# A nanobody along the strand edge of a fatty acyl-CoA reductase

The surface covered by this nanobody centred on the edge of a β-strand, flanked by helices and loops bearing hydrophobic and acidic side chains. It belonged to a fatty acyl-CoA reductase from the 50 kb inversion clade, and the sequence used may represent just one domain.

Target sequence: MDLGRVQHFLQGTTILIIGATGFLAKVFLEKVLRVQPDIKKLYLLLRASNSDIASQRLQNEVIQTDLFRVLRDKWGKDFDSFISQKVVVVAGDISLENFGLENVNLQNEMLEEIDIIVNFAACTKFHER

Starting nanobody: QVQLQESGGGLVQAGGSLRLSCAASERISSLAFVGWFRQGPGKEREFAAAISISGGSTYYADSVKGRFTISRDNDKNTVYLQMNSLKPDDTAVYYCAATSANSNIITVRLPVADYWGQGTQVTVSS

Folding the sequences together gives this model.
Amino acid sequence: MDLGRVQHFLQGTTILIIGATGFLAKVFLEKVLRVQPDIKKLYLLLRASNSDIASQRLQNEVIQTDLFRVLRDKWGKDFDSFISQKVVVVAGDISLENFGLENVNLQNEMLEEIDIIVNFAACTKFHER
Amino acid sequence: QVQLQESGGGLVQAGGSLRLSCAASERISSLAFVGWFRQGPGKEREFAAAISISGGSTYYADSVKGRFTISRDNDKNTVYLQMNSLKPDDTAVYYCAATSANSNIITVRLPVADYWGQGTQVTVSS
């Protein structure tokens, strides 16, 4: 993978990540945040009953894992601020109209900002057959 | 291999309307996104509108929001772009673009897609 080309391509972009608690999604998220901190925003779409549960899943399954240790060390006391600036967890489902969200402002922001969708859940579907 | 065929382009006076059609050679349920990009004289190909096939969510460029409406008809394997209140700046070749449902990376607003149509000319006179 040519990180220099990926870095330039992703500057200022907004990405929607689906299947964000899967291994490949965690690696992708960590690498983008480490090598392209000028990303505009990363939306992480998680199946959860509400946003509090989705935020808990982000913390427990993604951000607090050993995979993110290098990033946490790099940002130190600013790590939580950096994550909150760049990462938005969304409890929803891409297959539903408007992601299945009731929050109209969040819906509109996502529809207006998303440049790229990266779907890691599809890798699981190939194995289910 | 999905083939996309645009139709409905033409010459129209400012303030007028046109409806573009993009017919797919296969069921559109095999696609994740279908969208429209446009290329004006001497310009780069730019995003206009897109629709998610499974969820029906719609995405618009700021320059067309409120004037253009994208929709789909699953039975006819066709995506439509209703263009109202047309302006001379809307003059362009309009390309239908689609991304496979099997793709892990979908470029919604960037002019990169798995399949492209040949384009249809829209000319808006003042």

Residues are numbered sequentially along each chain, without an antibody numbering scheme. The structures and binding effects described here were computed and would need confirmation by experiment.

In the starting model, the binder's CDR3 lay along the strand, with N104, I106 and V108 pairing backbone to backbone with target N119, I117 and D115, respectively. Binder L110 rested against target F9 and I116, Y59 in CDR2 met target L111, and framework residue K65 formed a salt bridge with target E112.

## 1. G55→F

The first swap put phenylalanine in place of CDR2 residue G55, which only grazed the target from I94 to E97. Benchmarked against the starting design, the G55→F candidate ranked lower for predicted binding.

No reliable pose emerged to explain the result. A large ring may have been hard to accommodate with the rest of the binder as it then stood. The starting design was retained.

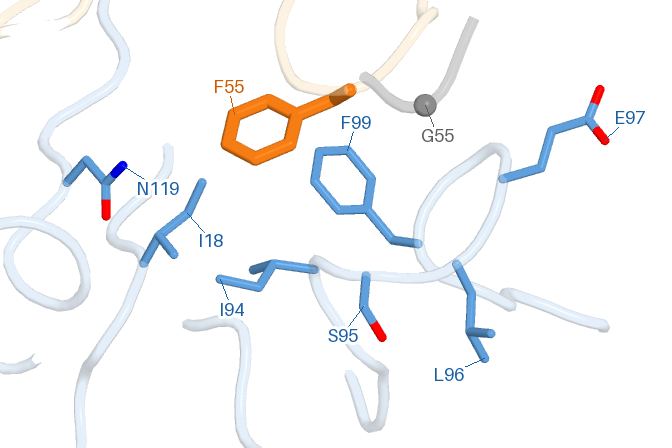
G55→F, with the old residue in gray, the new side chain in orange and target residues, including I18, I94 and F99, in blue. Throughout, dashed lines are the polar contacts of just the one model drawn; the text follows the consensus of the predictions, so the two can differ.

## 2. R109→Y

Tyrosine replaced R109 in CDR3. The arginine had hydrogen-bonded to the backbone of target L111, E112 and I114, packed against E112, I114 and D115, and paired its main chain with that of D115. What R109→Y produced was much weaker predicted binding.

The candidate could not be placed with confidence and was dropped. Arginine can donate hydrogen bonds to several carbonyls at the end of a helix, an arrangement that tyrosine probably could not reproduce.

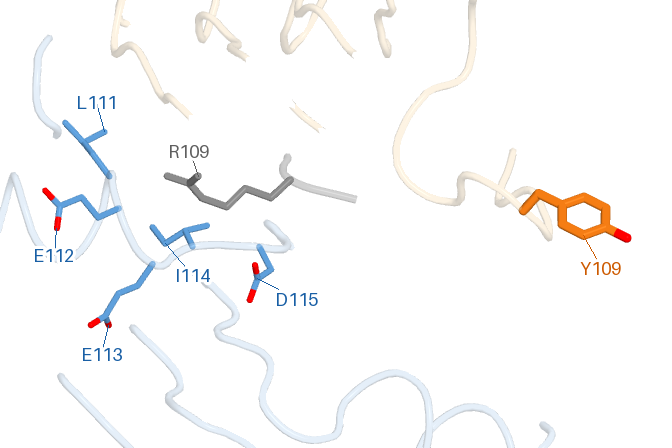
R109→Y, laid onto the earlier pose, beside target residues L111 to D115.

## 3. N104→D

Aspartate replaced CDR3 residue N104, which bonded to the backbone of target N119 through both its main chain and its side chain. The N104→D form was predicted to grip the target less tightly than the starting design.

Only the main-chain bond survived. Aspartate lacks the amide's hydrogen-bond donor, and probably paid a price for bringing a negative charge near the target backbone. The swap was not kept.

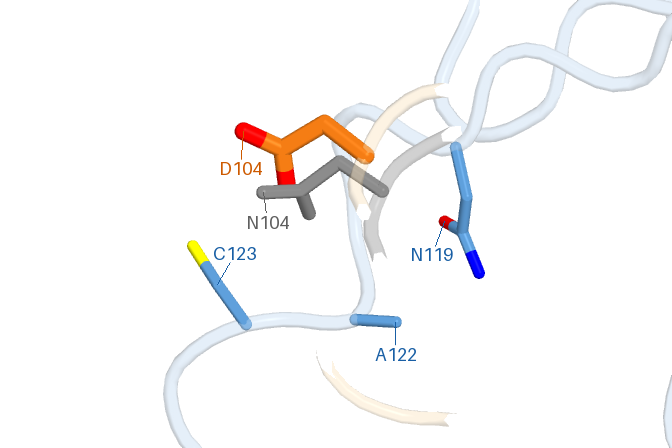
N104→D with target N119, A122 and C123.

## 4. V108→I

This swap added one carbon to CDR3 residue V108, which paired with the backbone of target D115 and leaned on target I117. The candidate's computed binding was stronger than that of the starting design, making it the best design so far.

I108 kept those contacts and also packed against target D115. The pose shifted, bringing binder I105 against target M1 and D2 and binder T107 against M1, while binder F33 drew away from target I117. The gain may have come from fuller local packing, the new seating, or both.

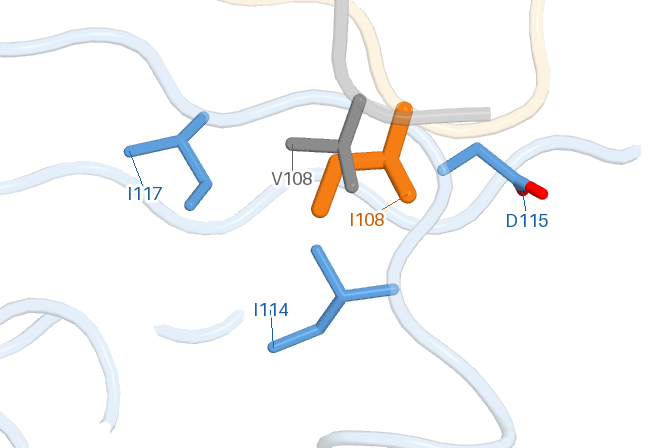
V108→I with target I114, D115 and I117.

## 5. F33→L, R109→W and P111→F

Before these swaps, F33 in CDR1 merely brushed target F99 and I117. In CDR3, R109 bonded to the backbone of target L111, I114 and D115, and P111 lay against target F9. Set against the best design so far, the candidate ranked far lower for predicted binding.

It had no dependable pose and was discarded. Loss of the arginine was a plausible cause, given candidate 2, although the other swaps could have contributed.

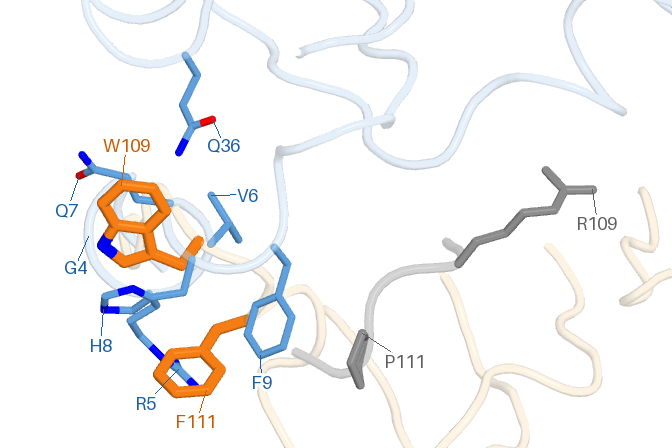
R109→W and P111→F, laid onto the earlier pose, with target residues including R5, V6 and F9.

## 6. G55→F, N104→V and T107→P

In the design carrying I108, G55 had no lasting target contact, N104 bonded to the backbone of target N119, and T107 in CDR3 touched target M1 and I116. What the three swaps produced was tighter modelled binding, and all were carried forward.

F55 settled on a hydrophobic patch formed by target I18, I94, F99 and I117. V104 kept the main-chain bond to target N119 and packed against F120, while P107 stayed on target M1. Elsewhere, binder I105 reached target V6, binder I106 packed against target I117, and binder D114 formed a salt bridge with target R5.

Burial of more nonpolar surface probably helped, and proline may have stiffened the loop, but no single swap could be credited. G55→F had fared worse alone, which suggested that its effect depended on the surrounding sequence.

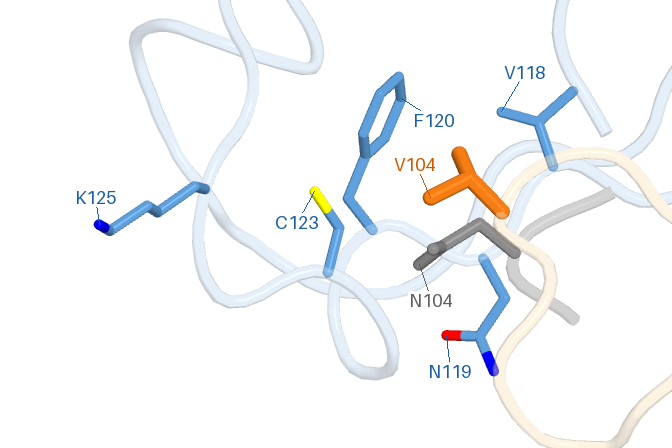
N104→V with target residues including N119, F120 and C123.

## 7. F33→L

Leucine replaced CDR1 residue F33, which by now made no persistent contact with the target. The F33→L form was predicted to grip the target more tightly and became the best design so far.

L33 made no persistent contact either, but binder Y59 and I108 both gained packing against target I114. Direct contacts at the swapped position did not explain the gain; the smaller side chain may have let its neighbours settle closer.

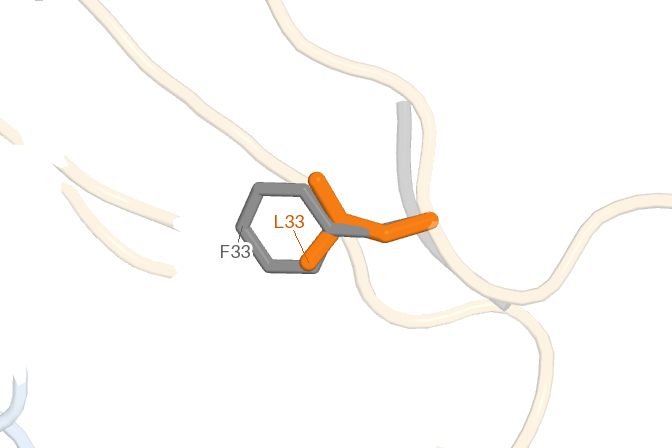
F33→L, with no target residue near enough to be drawn.

## 8. I108→M, R109→K and V112→L

These CDR3 swaps preserved each residue's broad chemistry. I108 had packed against target I114, D115 and I117, R109 had bonded to the target backbone around E112, and V112 had touched target M1, R5, V6 and F9. The candidate's expected binding was far weaker than that of the best design so far.

No trustworthy pose was found, and the swaps were dropped. Matching charge and hydrophobicity was apparently not enough when shape and hydrogen-bond geometry changed.

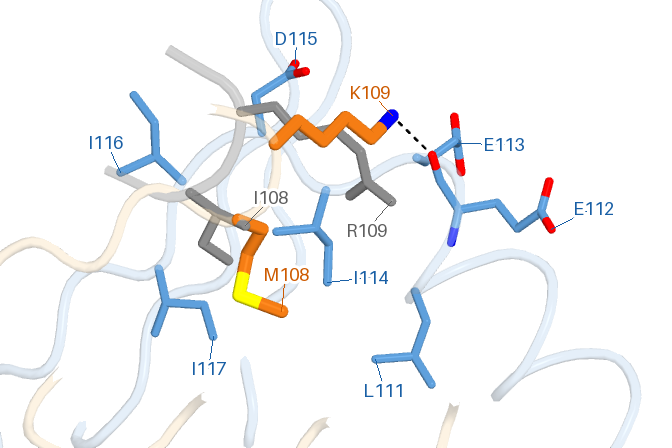
R109→K and I108→M with target residues L111 to I117.

## 9. Y59→F, T99→L and D114→N

Y59 in CDR2 had rested on target L111 and I114. In CDR3, T99 had skimmed target M1 and D114 had paired with target R5. Compared with the best design so far, the candidate with all three swaps ranked lower for predicted binding and was set aside.

F59 preserved the ring's packing, but neither L99 nor N114 held on to the target. Binder F55 and S57 gained hydrogen bonds to target N98, while binder S103 lost its bond to target M1 and binder I105 left M1 and D2. Losing the salt bridge and these N-terminal contacts may have outweighed the gains.

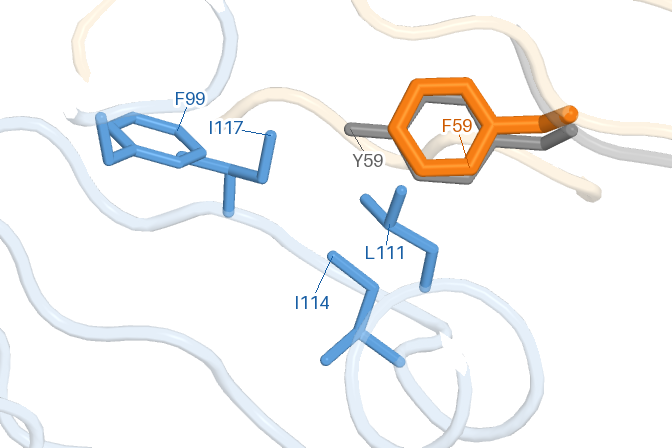
Y59→F with target F99, L111, I114 and I117.

## 10. I106→L, A113→S and D114→G

In CDR3, I106 had met target I117 through both backbone pairing and packing, while the backbone of A113 and the charge of D114 had engaged target R5. What these swaps produced was much weaker computed binding than that of the best design so far, which was retained.

The pose was too uncertain to interpret. Possible costs included the missing negative charge and the loss of a β-branched residue well suited to strand pairing.

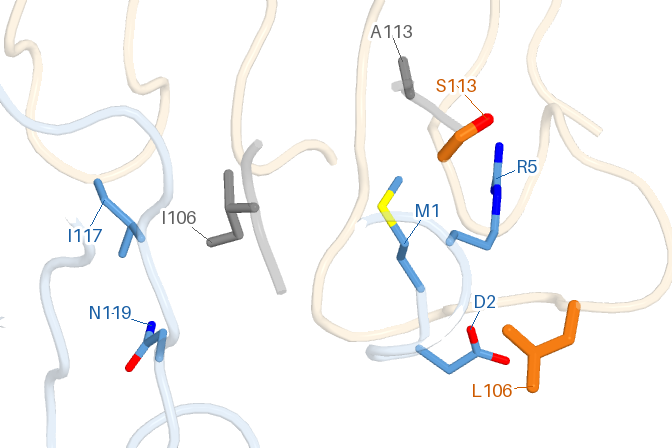
I106→L and A113→S, laid onto the earlier pose, with target residues including R5, I117 and N119.

## 11. F55→Y, R109→S and D114→H

Binder F55 had covered the hydrophobic patch, R109 had bonded to the target backbone at the helix end, and D114 had paired with target R5. The form carrying these swaps was predicted to grip far less tightly than the best design so far and was not kept.

Y55 still touched target I18 and F99 and hydrogen-bonded to N98 and N119, but no longer packed against I94 or I117. S109 bonded only to target D115, and H114 found no stable partner. Binder contacts with target M1 and I114 also thinned. The new polar bonds apparently did not compensate for the lost packing, backbone bonds and salt bridge.

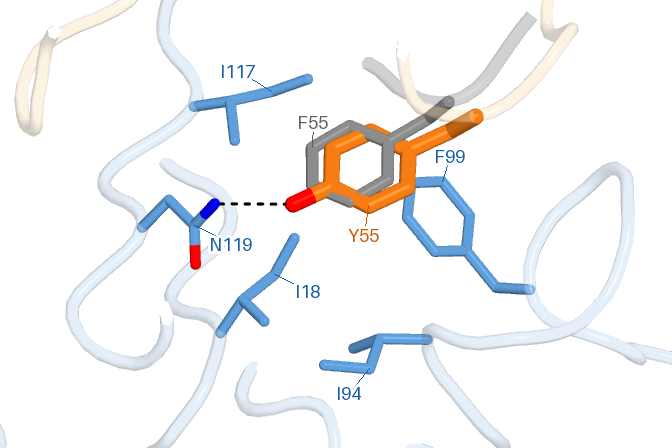
F55→Y with target I18, I94, F99, I117 and N119.

## 12. R109→K, L110→A and D114→E

Alongside binder R109 at the target's helix end, L110 had packed against target V6, F9, D115 and I116, and binder D114 had paired with target R5. With all three swapped, modelled binding was weaker than that of the best design so far, which stayed in place.

K109 bonded only to the backbone of target E112, and A110 and E114 made no sustained contact. Binder Y59 lost target I114, and binder S103 and I105 lost target M1. Lysine seemed an incomplete substitute for arginine, alanine too short, and glutamate poorly positioned despite its charge, though their effects could not be separated.

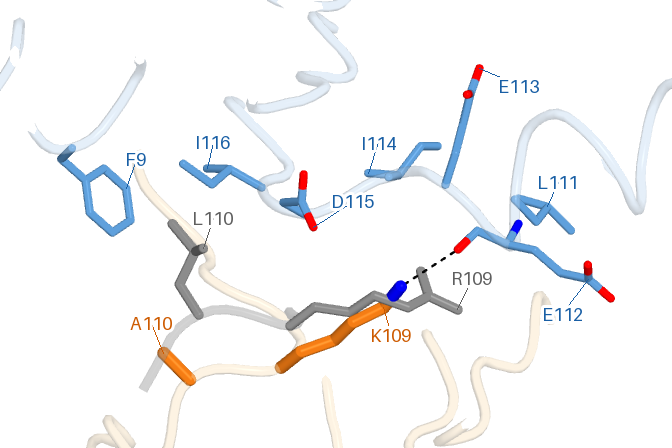
R109→K and L110→A with target F9 and residues L111 to I116.

## 13. T99→W, S103→F and I105→Y

Three aromatic side chains entered CDR3. T99 had scarcely reached target M1, S103 had bonded to that residue's backbone, and I105 had nestled among target M1, D2, L3, V6 and V118. Benchmarked against the best design so far, the candidate ranked far lower for predicted binding and was discarded.

The binder shifted. F103 met target I117 and N119, Y105 retained only target V118, and W99 had no regular partner. Despite some new contacts, including a salt bridge from binder R109 to target D115, binder F55 lost target I18 and I117, and binder K65 lost its salt bridge to target E112. The added bulk probably pushed the binder out of a better-fitting position.

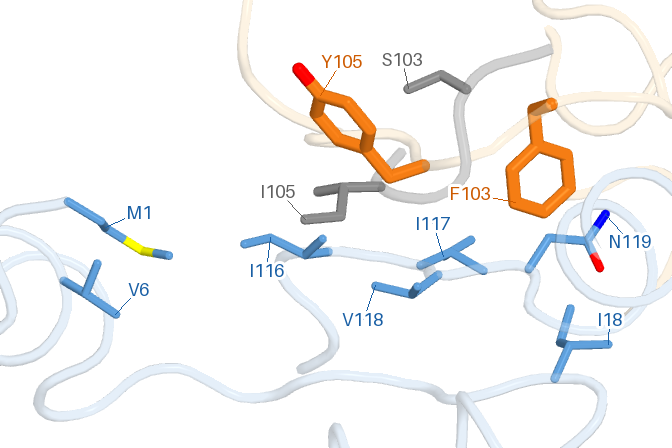
I105→Y and S103→F with target residues including M1, V6, I117, V118 and N119.

## 14. A113→G

This swap removed the methyl group of CDR3 residue A113, whose backbone hydrogen-bonded to target R5. What A113→G produced was weaker predicted binding than that of the best design so far, so alanine stayed.

G113 did not maintain the bond. Binder Y59 also lost target I114, and binder S103 and I105 lost target M1. Since glycine offers the same backbone groups, greater loop flexibility was a likely explanation.

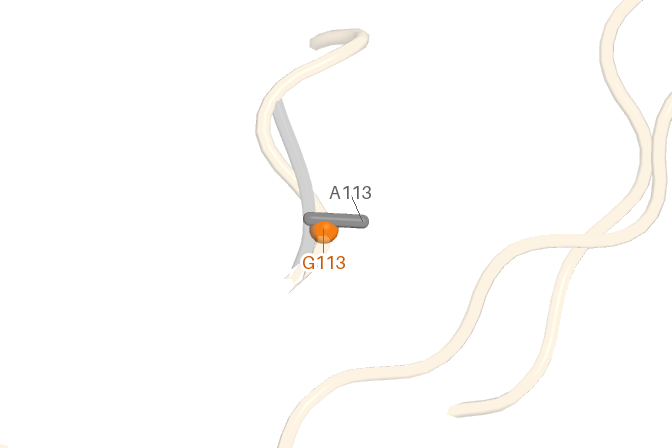
A113→G, with the old binder laid onto the new pose and no target residue near enough to be drawn.

## 15. R109→Q

Glutamine replaced binder R109, which bonded to the backbone of target L111, E112 and I114 and both paired with and packed against D115. The candidate's computed binding was far weaker than that of the best design so far, and the swap was rejected.

Q109 made only glancing contact with target E112, I114 and D115. Binder Y59 lost its packing against target I114, as did binder L110 against target D115. A shorter, neutral amide apparently could not match arginine's reach and array of donors.

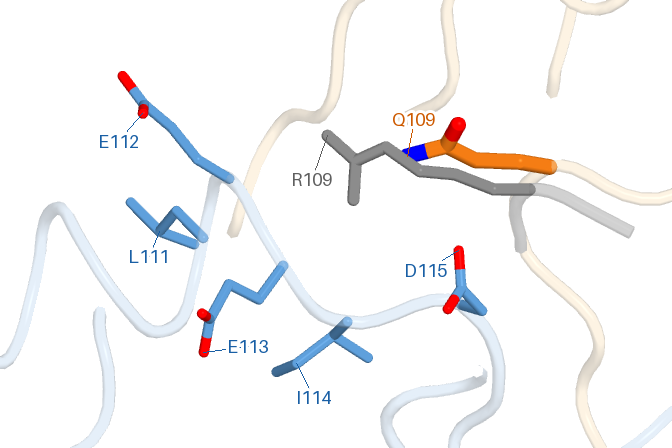
R109→Q with target residues L111 to D115.

## The resulting design and the target's preferences

Candidate 7 was the best overall, carrying F33→L, G55→F, N104→V, T107→P and V108→I. Its predicted binding ranked far above that of the starting design, and its interface was modelled with confidence.

Final nanobody: QVQLQESGGGLVQAGGSLRLSCAASERISSLALVGWFRQGPGKEREFAAAISISFGSTYYADSVKGRFTISRDNDKNTVYLQMNSLKPDDTAVYYCAATSANSVIIPIRLPVADYWGQGTQVTVSS

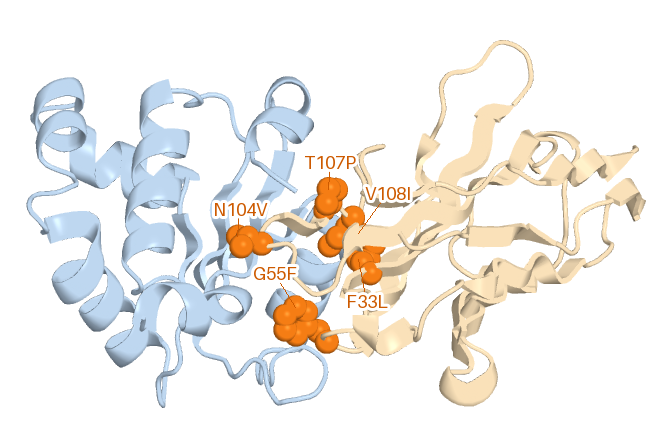
The whole final complex, with the target in pale blue, the binder in pale orange and side chains that differ from the start as orange spheres.

The predictions favored a CDR3 that paired with the target backbone from D115 to N119 and covered it with β-branched hydrophobic side chains, here V104, I106 and I108. Binder I105, P107, L110, P111 and V112 supplied nonpolar packing against the target's N-terminal region. The clearest preference was for arginine at binder position 109, as every candidate that replaced it ranked lower.

Around this core, the predictions favored leucine over phenylalanine at binder position 33 and alanine over glycine at 113. Phenylalanine at 55 suited the hydrophobic patch, though it was favored only in company with other swaps. Binder Y59 added aromatic packing, while K65 and D114 supplied salt bridges, with the support for aspartate coming only from combined swaps. The predictions argued against a negative charge at binder position 104, against crowding 99, 103 and 105 with aromatic rings at once, and against assuming that a chemically similar side chain would preserve a close fit.